# Mutating a nanobody against a Chloroflexota ester cyclase

The surface this nanobody covers on the Chloroflexota ester cyclase is largely hydrophobic: a helical face flanked by loops, rich in methionine and dotted with glycine and proline. All structures here are models, and whether a mutation strengthens binding, weakens it or leaves it alone is computed, not measured.

Target: MSEQNRLVFEKMMAALNEKDINAMEALIDDDFVDNDAMPGMPPGKAGMVGMMQMFVSAFSDLHIVVDQYISEGDLVAAIMTTSGTQSGEFMSMPPSGKKFSIREIHVAKIVNGKVIEHWGLGNDMSMMQQLGAIPE

Starting nanobody: QVQLQESGGGLVQAGGSLRLSCAASGYTFSFFLHAWYRQAPGKEREFVAAITSSGLTFYADSVKGRFTISRDNAKNTVYLQMNSLKPEDTAVYYCAAFGFAGGLFQDYWGQGTQVTVSS

Co-folded model of the target and the binder:
């Protein structure tokens, strides 16, 4: 059960690394709840898929390495490093070529091979500083 | 300057249809997630529908099968086709857009358009 749930999480990370949003969406339950969604974003699956689409579009080399998994019951926690390069025109900004690499922690509740709930924290301040969007 | 302008609201009989439009400017429309929200008097704003930059669509349970969200990247416009309208659909409908601009996450909102469904 916990090994099977870890494999679901791994499939989701692989789908994101391949920029395959449809594969990622298929692993998310229709009643999915995101406990750490950005305020104002569409709720649940719509917000999560929308956010991931925005990231993979913005950073063509977006890459996730999971440094450690912790599994118990329906919960899978992952400590991961997420990196990317602002590689093209993005949101009315010319290509900067700036890179980021940040630590993230995500927890997924997985039932019947689908992600049904998410908690997550990323180092968003550091990412914005690395990309030059805010001063250090 | 970013602008989102809703239009197409009005008074309609129950069972009727309306098409809302949201004209957008001041950002790269094709890269943003677009959504419709609504707010009835005395209630919190609630999600109605969303469409990703790749065209995946999502709906609140209360509108599935009756409402259709679409986008026209050439016209920088998002649509909400609302069929089989019910009095419970009466609300101010807001267009929203979500994405990155200037390296920062942005949420843009329109002023809203009133939809009133009479029984």
């Amino acid at each position: 059960m916990s090994e099977q749930n870890r494999l679901v999480f791994e499939k989701m990370m692989a789908a994101l690394n391949e920029k395959d949003i449809n594969a990622m969406e298929a692993l998310i339950d229709d009643d999915f709840v995101d406990n750490d969604a950005m305020p104002g974003m569409p709720p649940g699956k719509a917000g999560m898929v929308g956010m991931m689409q925005m990231f993979v579009s913005a950073f063509s080399d977006l890459h996730i390495v999971v440094d450690q998994y912790i599994s118990e019951g329906d919960l899978v926690a992952a400590i991961m490093t997420t990196s990317g390069t602002q590689s093209g025109e993005f949101m009315s900004m010319p290509p900067s070529g700036k890179k980021f690499s940040i630590r993230e922690i995500h927890v997924a509740k997985i039932v019947n091979g689908k992600v049904i709930e998410h908690w997550g924290l990323g180092n968003d301040m550091s990412m914005m500083q690395q990309l030059g969007a805010i001063p250090e | 300057q970013v602008q989102l302008q809703e239009s197409g609201g009005g008074l309609v009989q129950a069972g009727g249809s309306l098409r809302l439009s949201c004209a957008a400017s001041g950002y790269t429309f094709s890269f943003f997630l677009h959504a419709w929200y609504r707010q009835a008097p005395g209630k919190e704003r609630e999600f109605v529908a969303a469409i990703t930059s790749s065209g995946l669509t999502f709906y609140a349970d209360s509108v599935k099968g009756r409402f259709t969200i679409s986008r026209d990247n050439a016209k920088n416009t998002v649509y909400l086709q609302m069929n089989s309208l019910k009095p419970e659909d009466t609300a101010v409908y807001y267009c929203a857009a979500f994405g990155f601009a200037g390296g920062l996450f942005q949420d843009y909102w329109g002023q809203g358009t009133q939809v009133t469904v009479s029984s």

Numbering runs sequentially along each chain, with no antibody scheme. Every mutation is in the binder, and each design is compared with the template, meaning the best design so far.

## L33→F

L33→F sends computed binding sharply down. This CDR1 leucine rests against target M41, P42 and G50, whereas the mutant has no reliable placement. A rigid ring may be too bulky so near the target backbone.

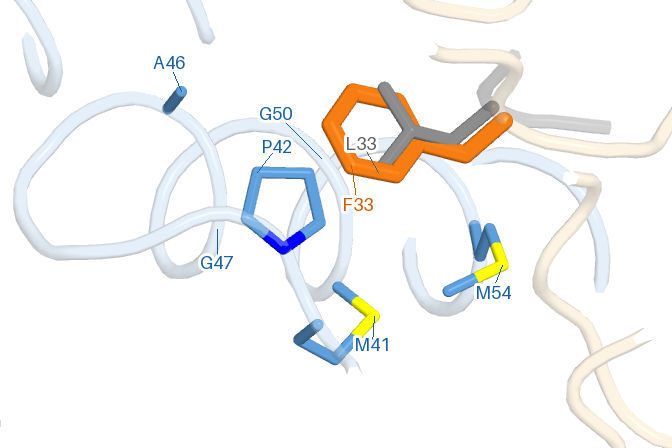
L33→F near target M41, P42 and G50, with the old side chain gray, the new one orange and target residues blue. Only one of the repeated predictions is pictured each time, with dashes for its possible hydrogen bonds; the text goes by what most predictions agree on, which may be fewer bonds.

## T28→Y/F32→K/L56→H/G99→M

The predicted effect of T28→Y/F32→K/L56→H/G99→M is strongly negative. Binder T28, L56 and G99 only graze the target, and F32 makes no consistent contact. With no dependable model of the mutant complex, these sparse contacts leave the loss unexplained.

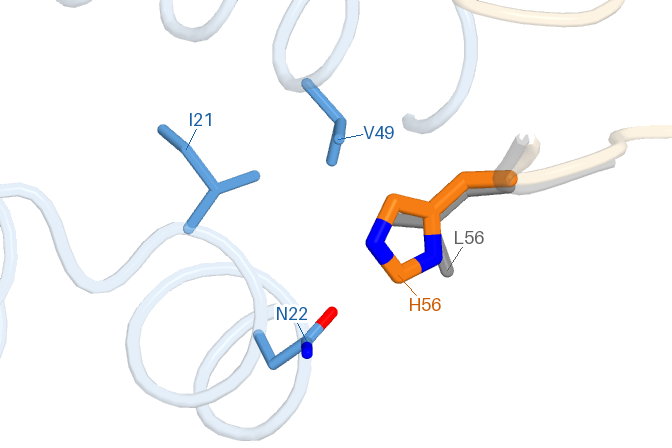
L56→H, overlaid on the template's pose, near target I21, N22 and V49.

## G103→Y

G103→Y comes out behind in the prediction. The CDR3 glycine brushes target M128 and A133, and the tyrosine cannot be placed with confidence. Perhaps this version of the loop cannot present a large ring to that patch.

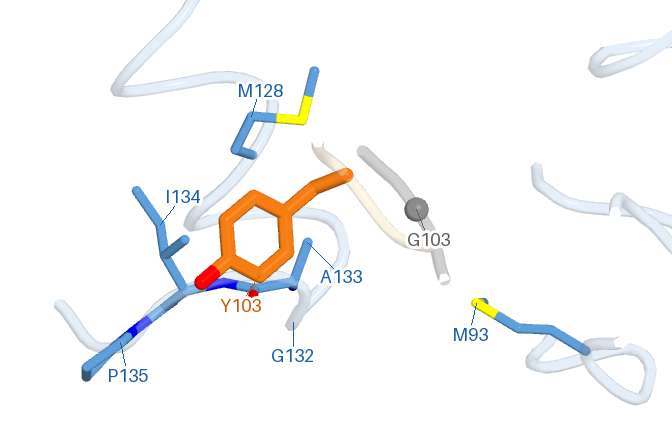
G103→Y, overlaid on the template's pose, near target M93, M128 and A133.

## F32→I

F32→I is predicted to boost binding. Where phenylalanine has no steady partner, isoleucine nestles against target M41, G50, M51 and M54. Its compact, branched shape probably fits the space that glycine leaves among the methionines.

The whole binder shifts too. Its S30 gains a hydrogen bond to target E89 and contact with S92, its L33 trades target M41 and G50 for A46, and its Y37 loses a hydrogen bond to the target G40 backbone. This design becomes the template.

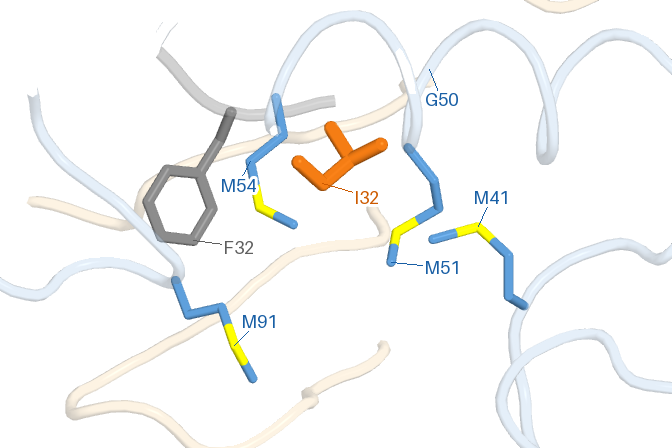
F32→I among target M41, G50, M51 and M54.

## I32→A/L33→F/A50→G/S53→N

With I32→A/L33→F/A50→G/S53→N, computed binding drops steeply, and no convincing complex emerges. Binder A50 and S53 are marginal contacts, so the likelier causes lie in CDR1: alanine shortens the side chain that reaches target M51 and M54, and L33→F is harmful alone in the starting design.

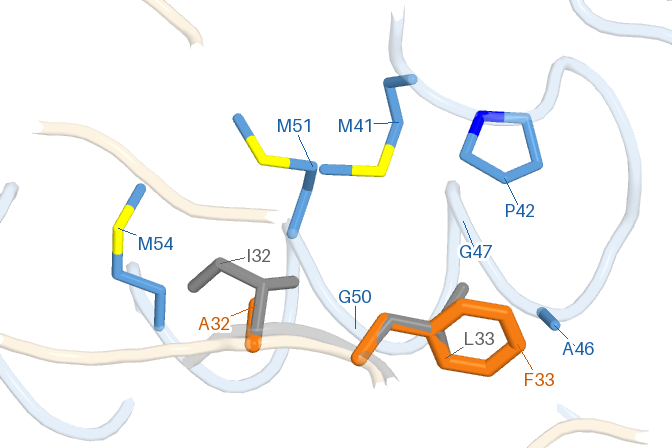
I32→A/L33→F, overlaid on the template's pose, near target M41, P42, A46 and M54.

## L33→I/S54→G/F58→Y/F100→I

L33→I/S54→G/F58→Y/F100→I falls far behind in the prediction. In the template, binder L33 meets target P42 and A46, binder S54 meets target Q53, and binder F58 lies across target E25, K45, A46 and V49. Binder F100 sits among target M38, M51, M54 and M91. Aromatic rings pair well with methionine sulfur, so losing that ring may hurt, but the mutant's placement is uncertain and no mutation can be singled out.

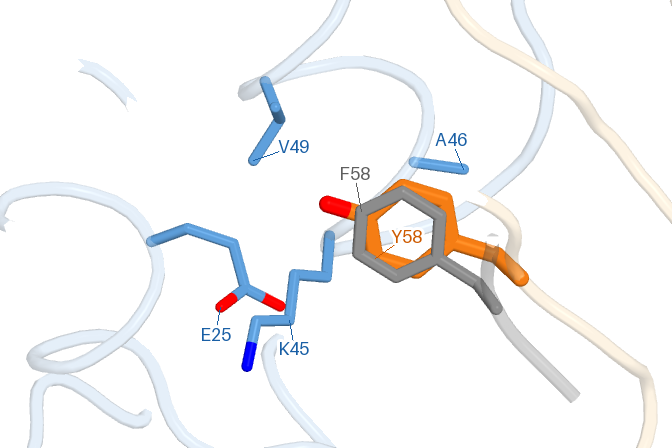
F58→Y beside target E25, K45, A46 and V49.

## S30→M/L33→F/S54→Y/G102→L

S30→M/L33→F/S54→Y/G102→L is predicted to diminish binding greatly. Every replacement is larger, and the binder finds no clear seat. Methionine gives up the hydroxyl that bonds to target E89, tyrosine adds bulk beside target Q53, and L33→F remains a suspect.

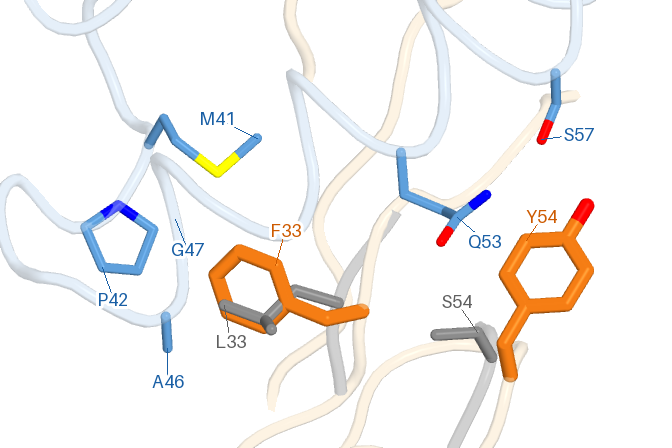
L33→F/S54→Y, overlaid on the template's pose, near target P42, A46 and Q53.

## S30→L/I32→V/F58→M/G103→N

For S30→L/I32→V/F58→M/G103→N, the predicted effect is heavily negative, with no trustworthy bound structure. Leucine's side chain cannot hydrogen-bond to target E89, valine has less reach than isoleucine, and methionine lacks a flat ring. Binder G103 shares a backbone hydrogen bond with target M91, which asparagine could disturb by reshaping the loop.

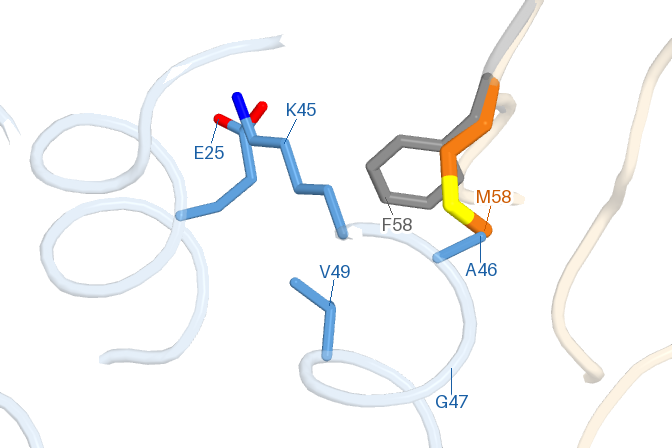
F58→M, overlaid on the template's pose, near target E25, K45, A46 and V49.

## S30→M/I32→L/F98→M/F100→Y

Computed binding goes far down with S30→M/I32→L/F98→M/F100→Y. Binder F98 covers target G40, M41 and P42, while binder I32 and F100 share target M51 and M54. The mutant has no settled pose, which hints that shape matters as well as hydrophobicity, although losing the bond to target E89 could also contribute.

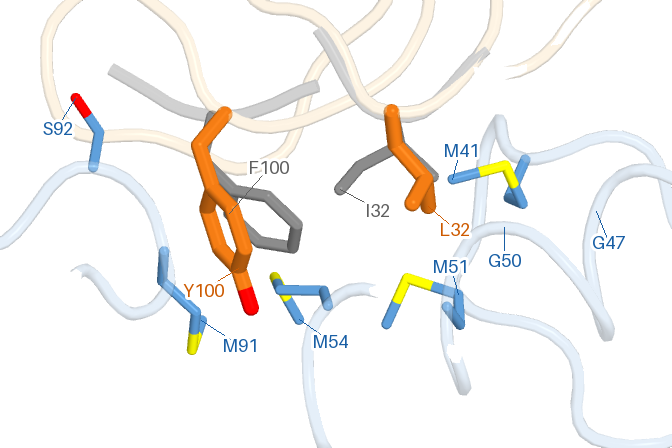
I32→L/F100→Y, overlaid on the template's pose, near target M41, M51, M54 and M91.

## I32→F/L56→K/F98→Y/A101→L

I32→F/L56→K/F98→Y/A101→L trails the template by a wide margin in the prediction. It undoes the helpful isoleucine and adds a hydroxyl to the ring against target M41 and P42. Binder L56 and A101 only skim the surface, but without a reliable mutant structure their replacements cannot be cleared.

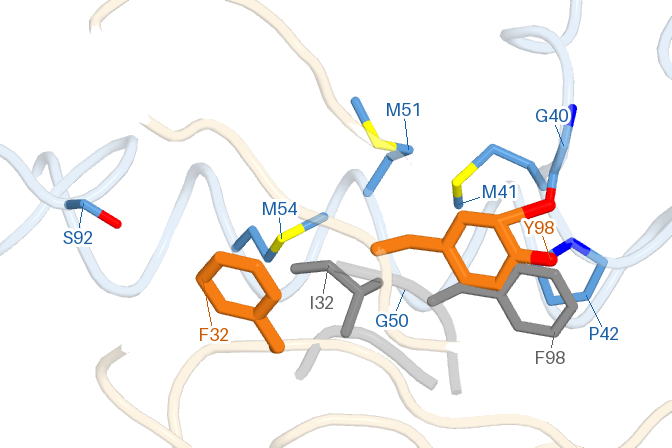
I32→F/F98→Y near target G40, M41, P42 and M54.

## F58→L

F58→L alone has a large negative predicted effect. The phenylalanine spans target E25, K45, A46 and V49, while the leucine variant has no well-defined position. A broad ring probably covers the small residues and the carbon stems of the charged ones better than leucine can.

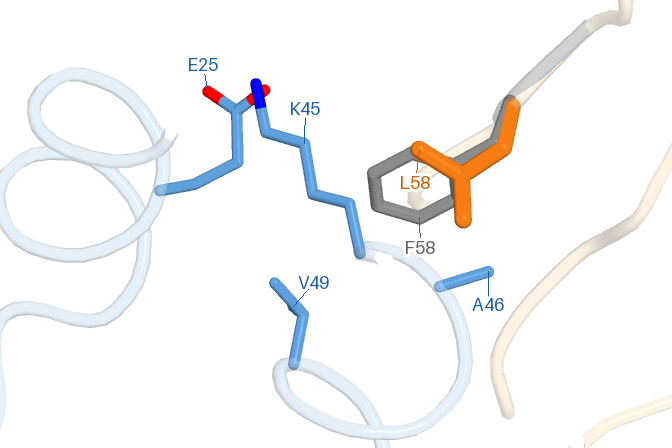
F58→L, overlaid on the template's pose, near target E25, K45, A46 and V49.

## A101→L

A101→L takes computed binding a long way down. The alanine makes only glancing contact with target S92, and the mutant complex is poorly defined, so the contacts do not explain the result.

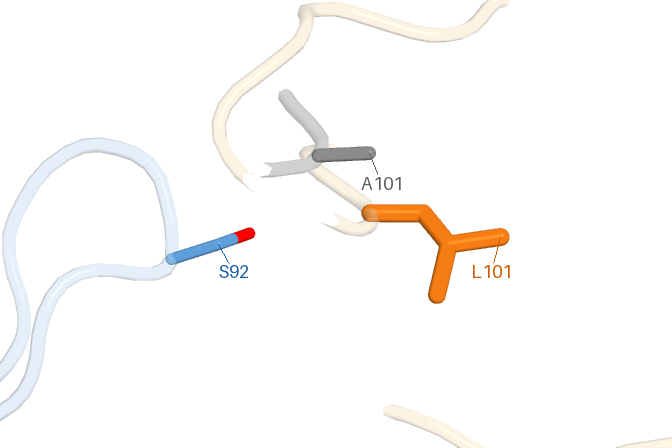
A101→L beside target S92.

## G102→R/G103→Y/F105→L/D107→E

G102→R/G103→Y/F105→L/D107→E comes out ahead in the prediction. Binder Y103 keeps glycine's backbone hydrogen bond to target M91 and lays its ring against target M91, M93, M128 and A133. Binder R102 leans on target M93, which glycine hardly reaches. Binder L105 retains target M38, G40 and M41 but loses P39, and binder E107 just reaches target G40.

Elsewhere, binder F100 gains a backbone hydrogen bond to target S92, while binder S30 loses its contact there. Since G103→Y is unfavorable in the starting design, the tyrosine seems to need I32, its new CDR3 neighbors, or both. All four mutations enter the template.

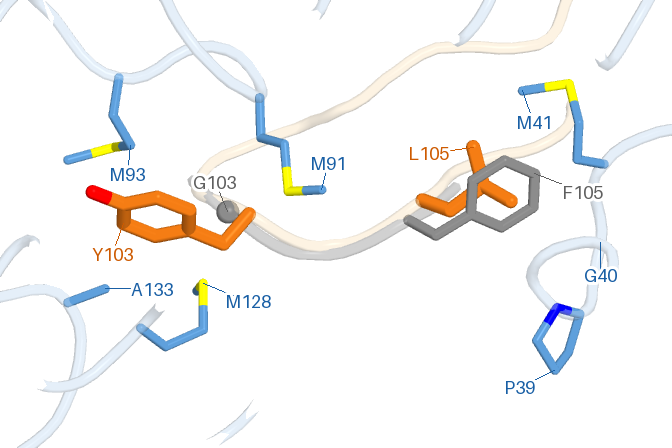
G103→Y/F105→L near target G40, M41, M91, M93 and M128.

## A101→L in the revised CDR3

This time A101→L leaves computed binding about the same. Both side chains merely brush target M91 and S92. The revised loop apparently tolerates the bulk without profiting from it, and the template keeps alanine.

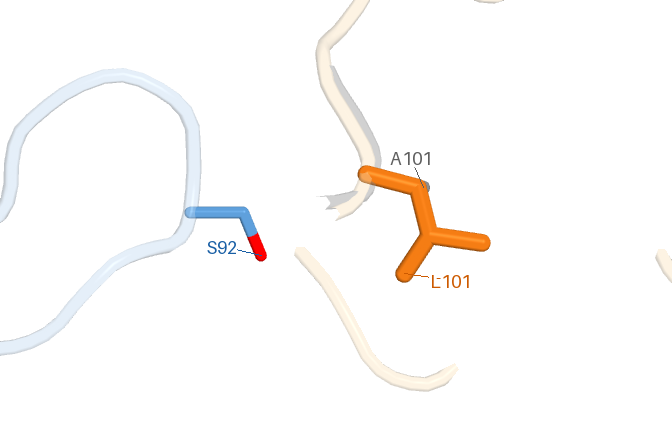
A101→L next to target S92.

## Y103→G

The reversion Y103→G is predicted to diminish binding severely. It removes the ring that contacts target M91, M93, M128 and A133, and no credible pose remains. This isolates the tyrosine as important in this template, probably through its side chain, since glycine can also make the backbone bond.

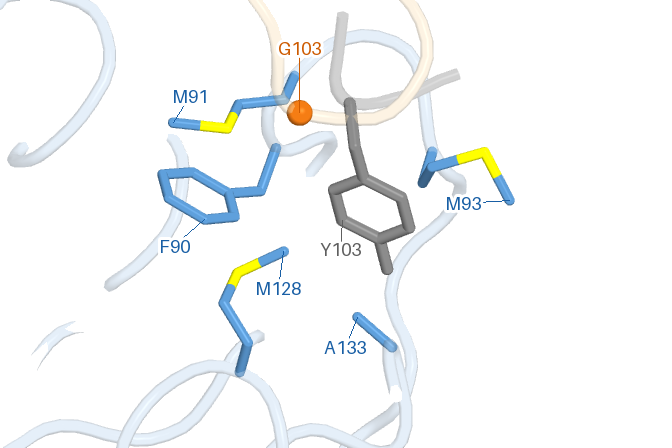
Y103→G, overlaid on the template's pose, near target M91, M93, M128 and A133.

## L33→Y

L33→Y lands far behind in the prediction. Leucine fits against target P42 and A46, whereas the tyrosine variant cannot be positioned reliably. Together with L33→F, this suggests too little room for an aromatic ring.

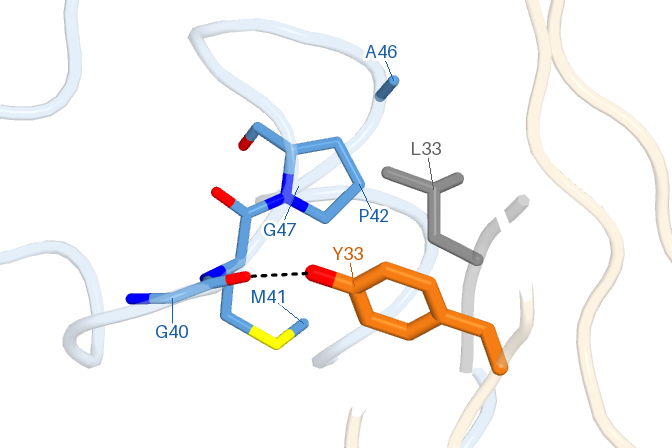
L33→Y near target M41, P42 and A46.

## F32→I/G102→R/G103→Y/F105→L/D107→E

The best design overall carries these five mutations, and its predicted binding is far above that of the start.

Final nanobody: QVQLQESGGGLVQAGGSLRLSCAASGYTFSFILHAWYRQAPGKEREFVAAITSSGLTFYADSVKGRFTISRDNAKNTVYLQMNSLKPEDTAVYYCAAFGFARYLLQEYWGQGTQVTVSS

Its interface is modelled with confidence and extends to the framework, where binder K64 forms a salt bridge with target D30.

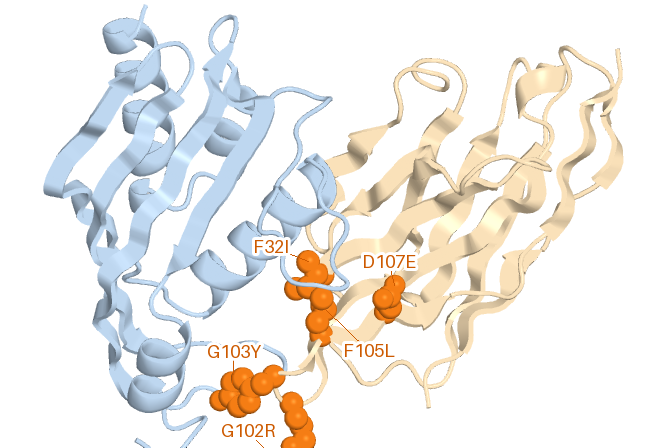
The final complex, with the target pale blue, the binder pale orange and side chains that differ from the start as orange spheres.

## What this target wants

The predictions favor closely fitted hydrophobic side chains. On the binder, that means isoleucine at 32 and phenylalanine at 100 for the methionines around target M54, leucine at 33 against target P42 and A46, and a flat phenylalanine at 58 across target K45, A46 and V49. Binder F98 and L105 cover the loop around target M41, though positions 98, 100 and 105 are never varied alone.

Tyrosine at binder 103 combines a backbone hydrogen bond with contact on target M91, M93, M128 and A133, but is favored here only alongside I32 and the revised CDR3. The predictions argue against aromatics at binder 33, phenylalanine at 32, leucine at 58, and glycine at 103 in the final loop. Leucine at 101 is neutral at best, and whether it is tolerated depends on the loop around it.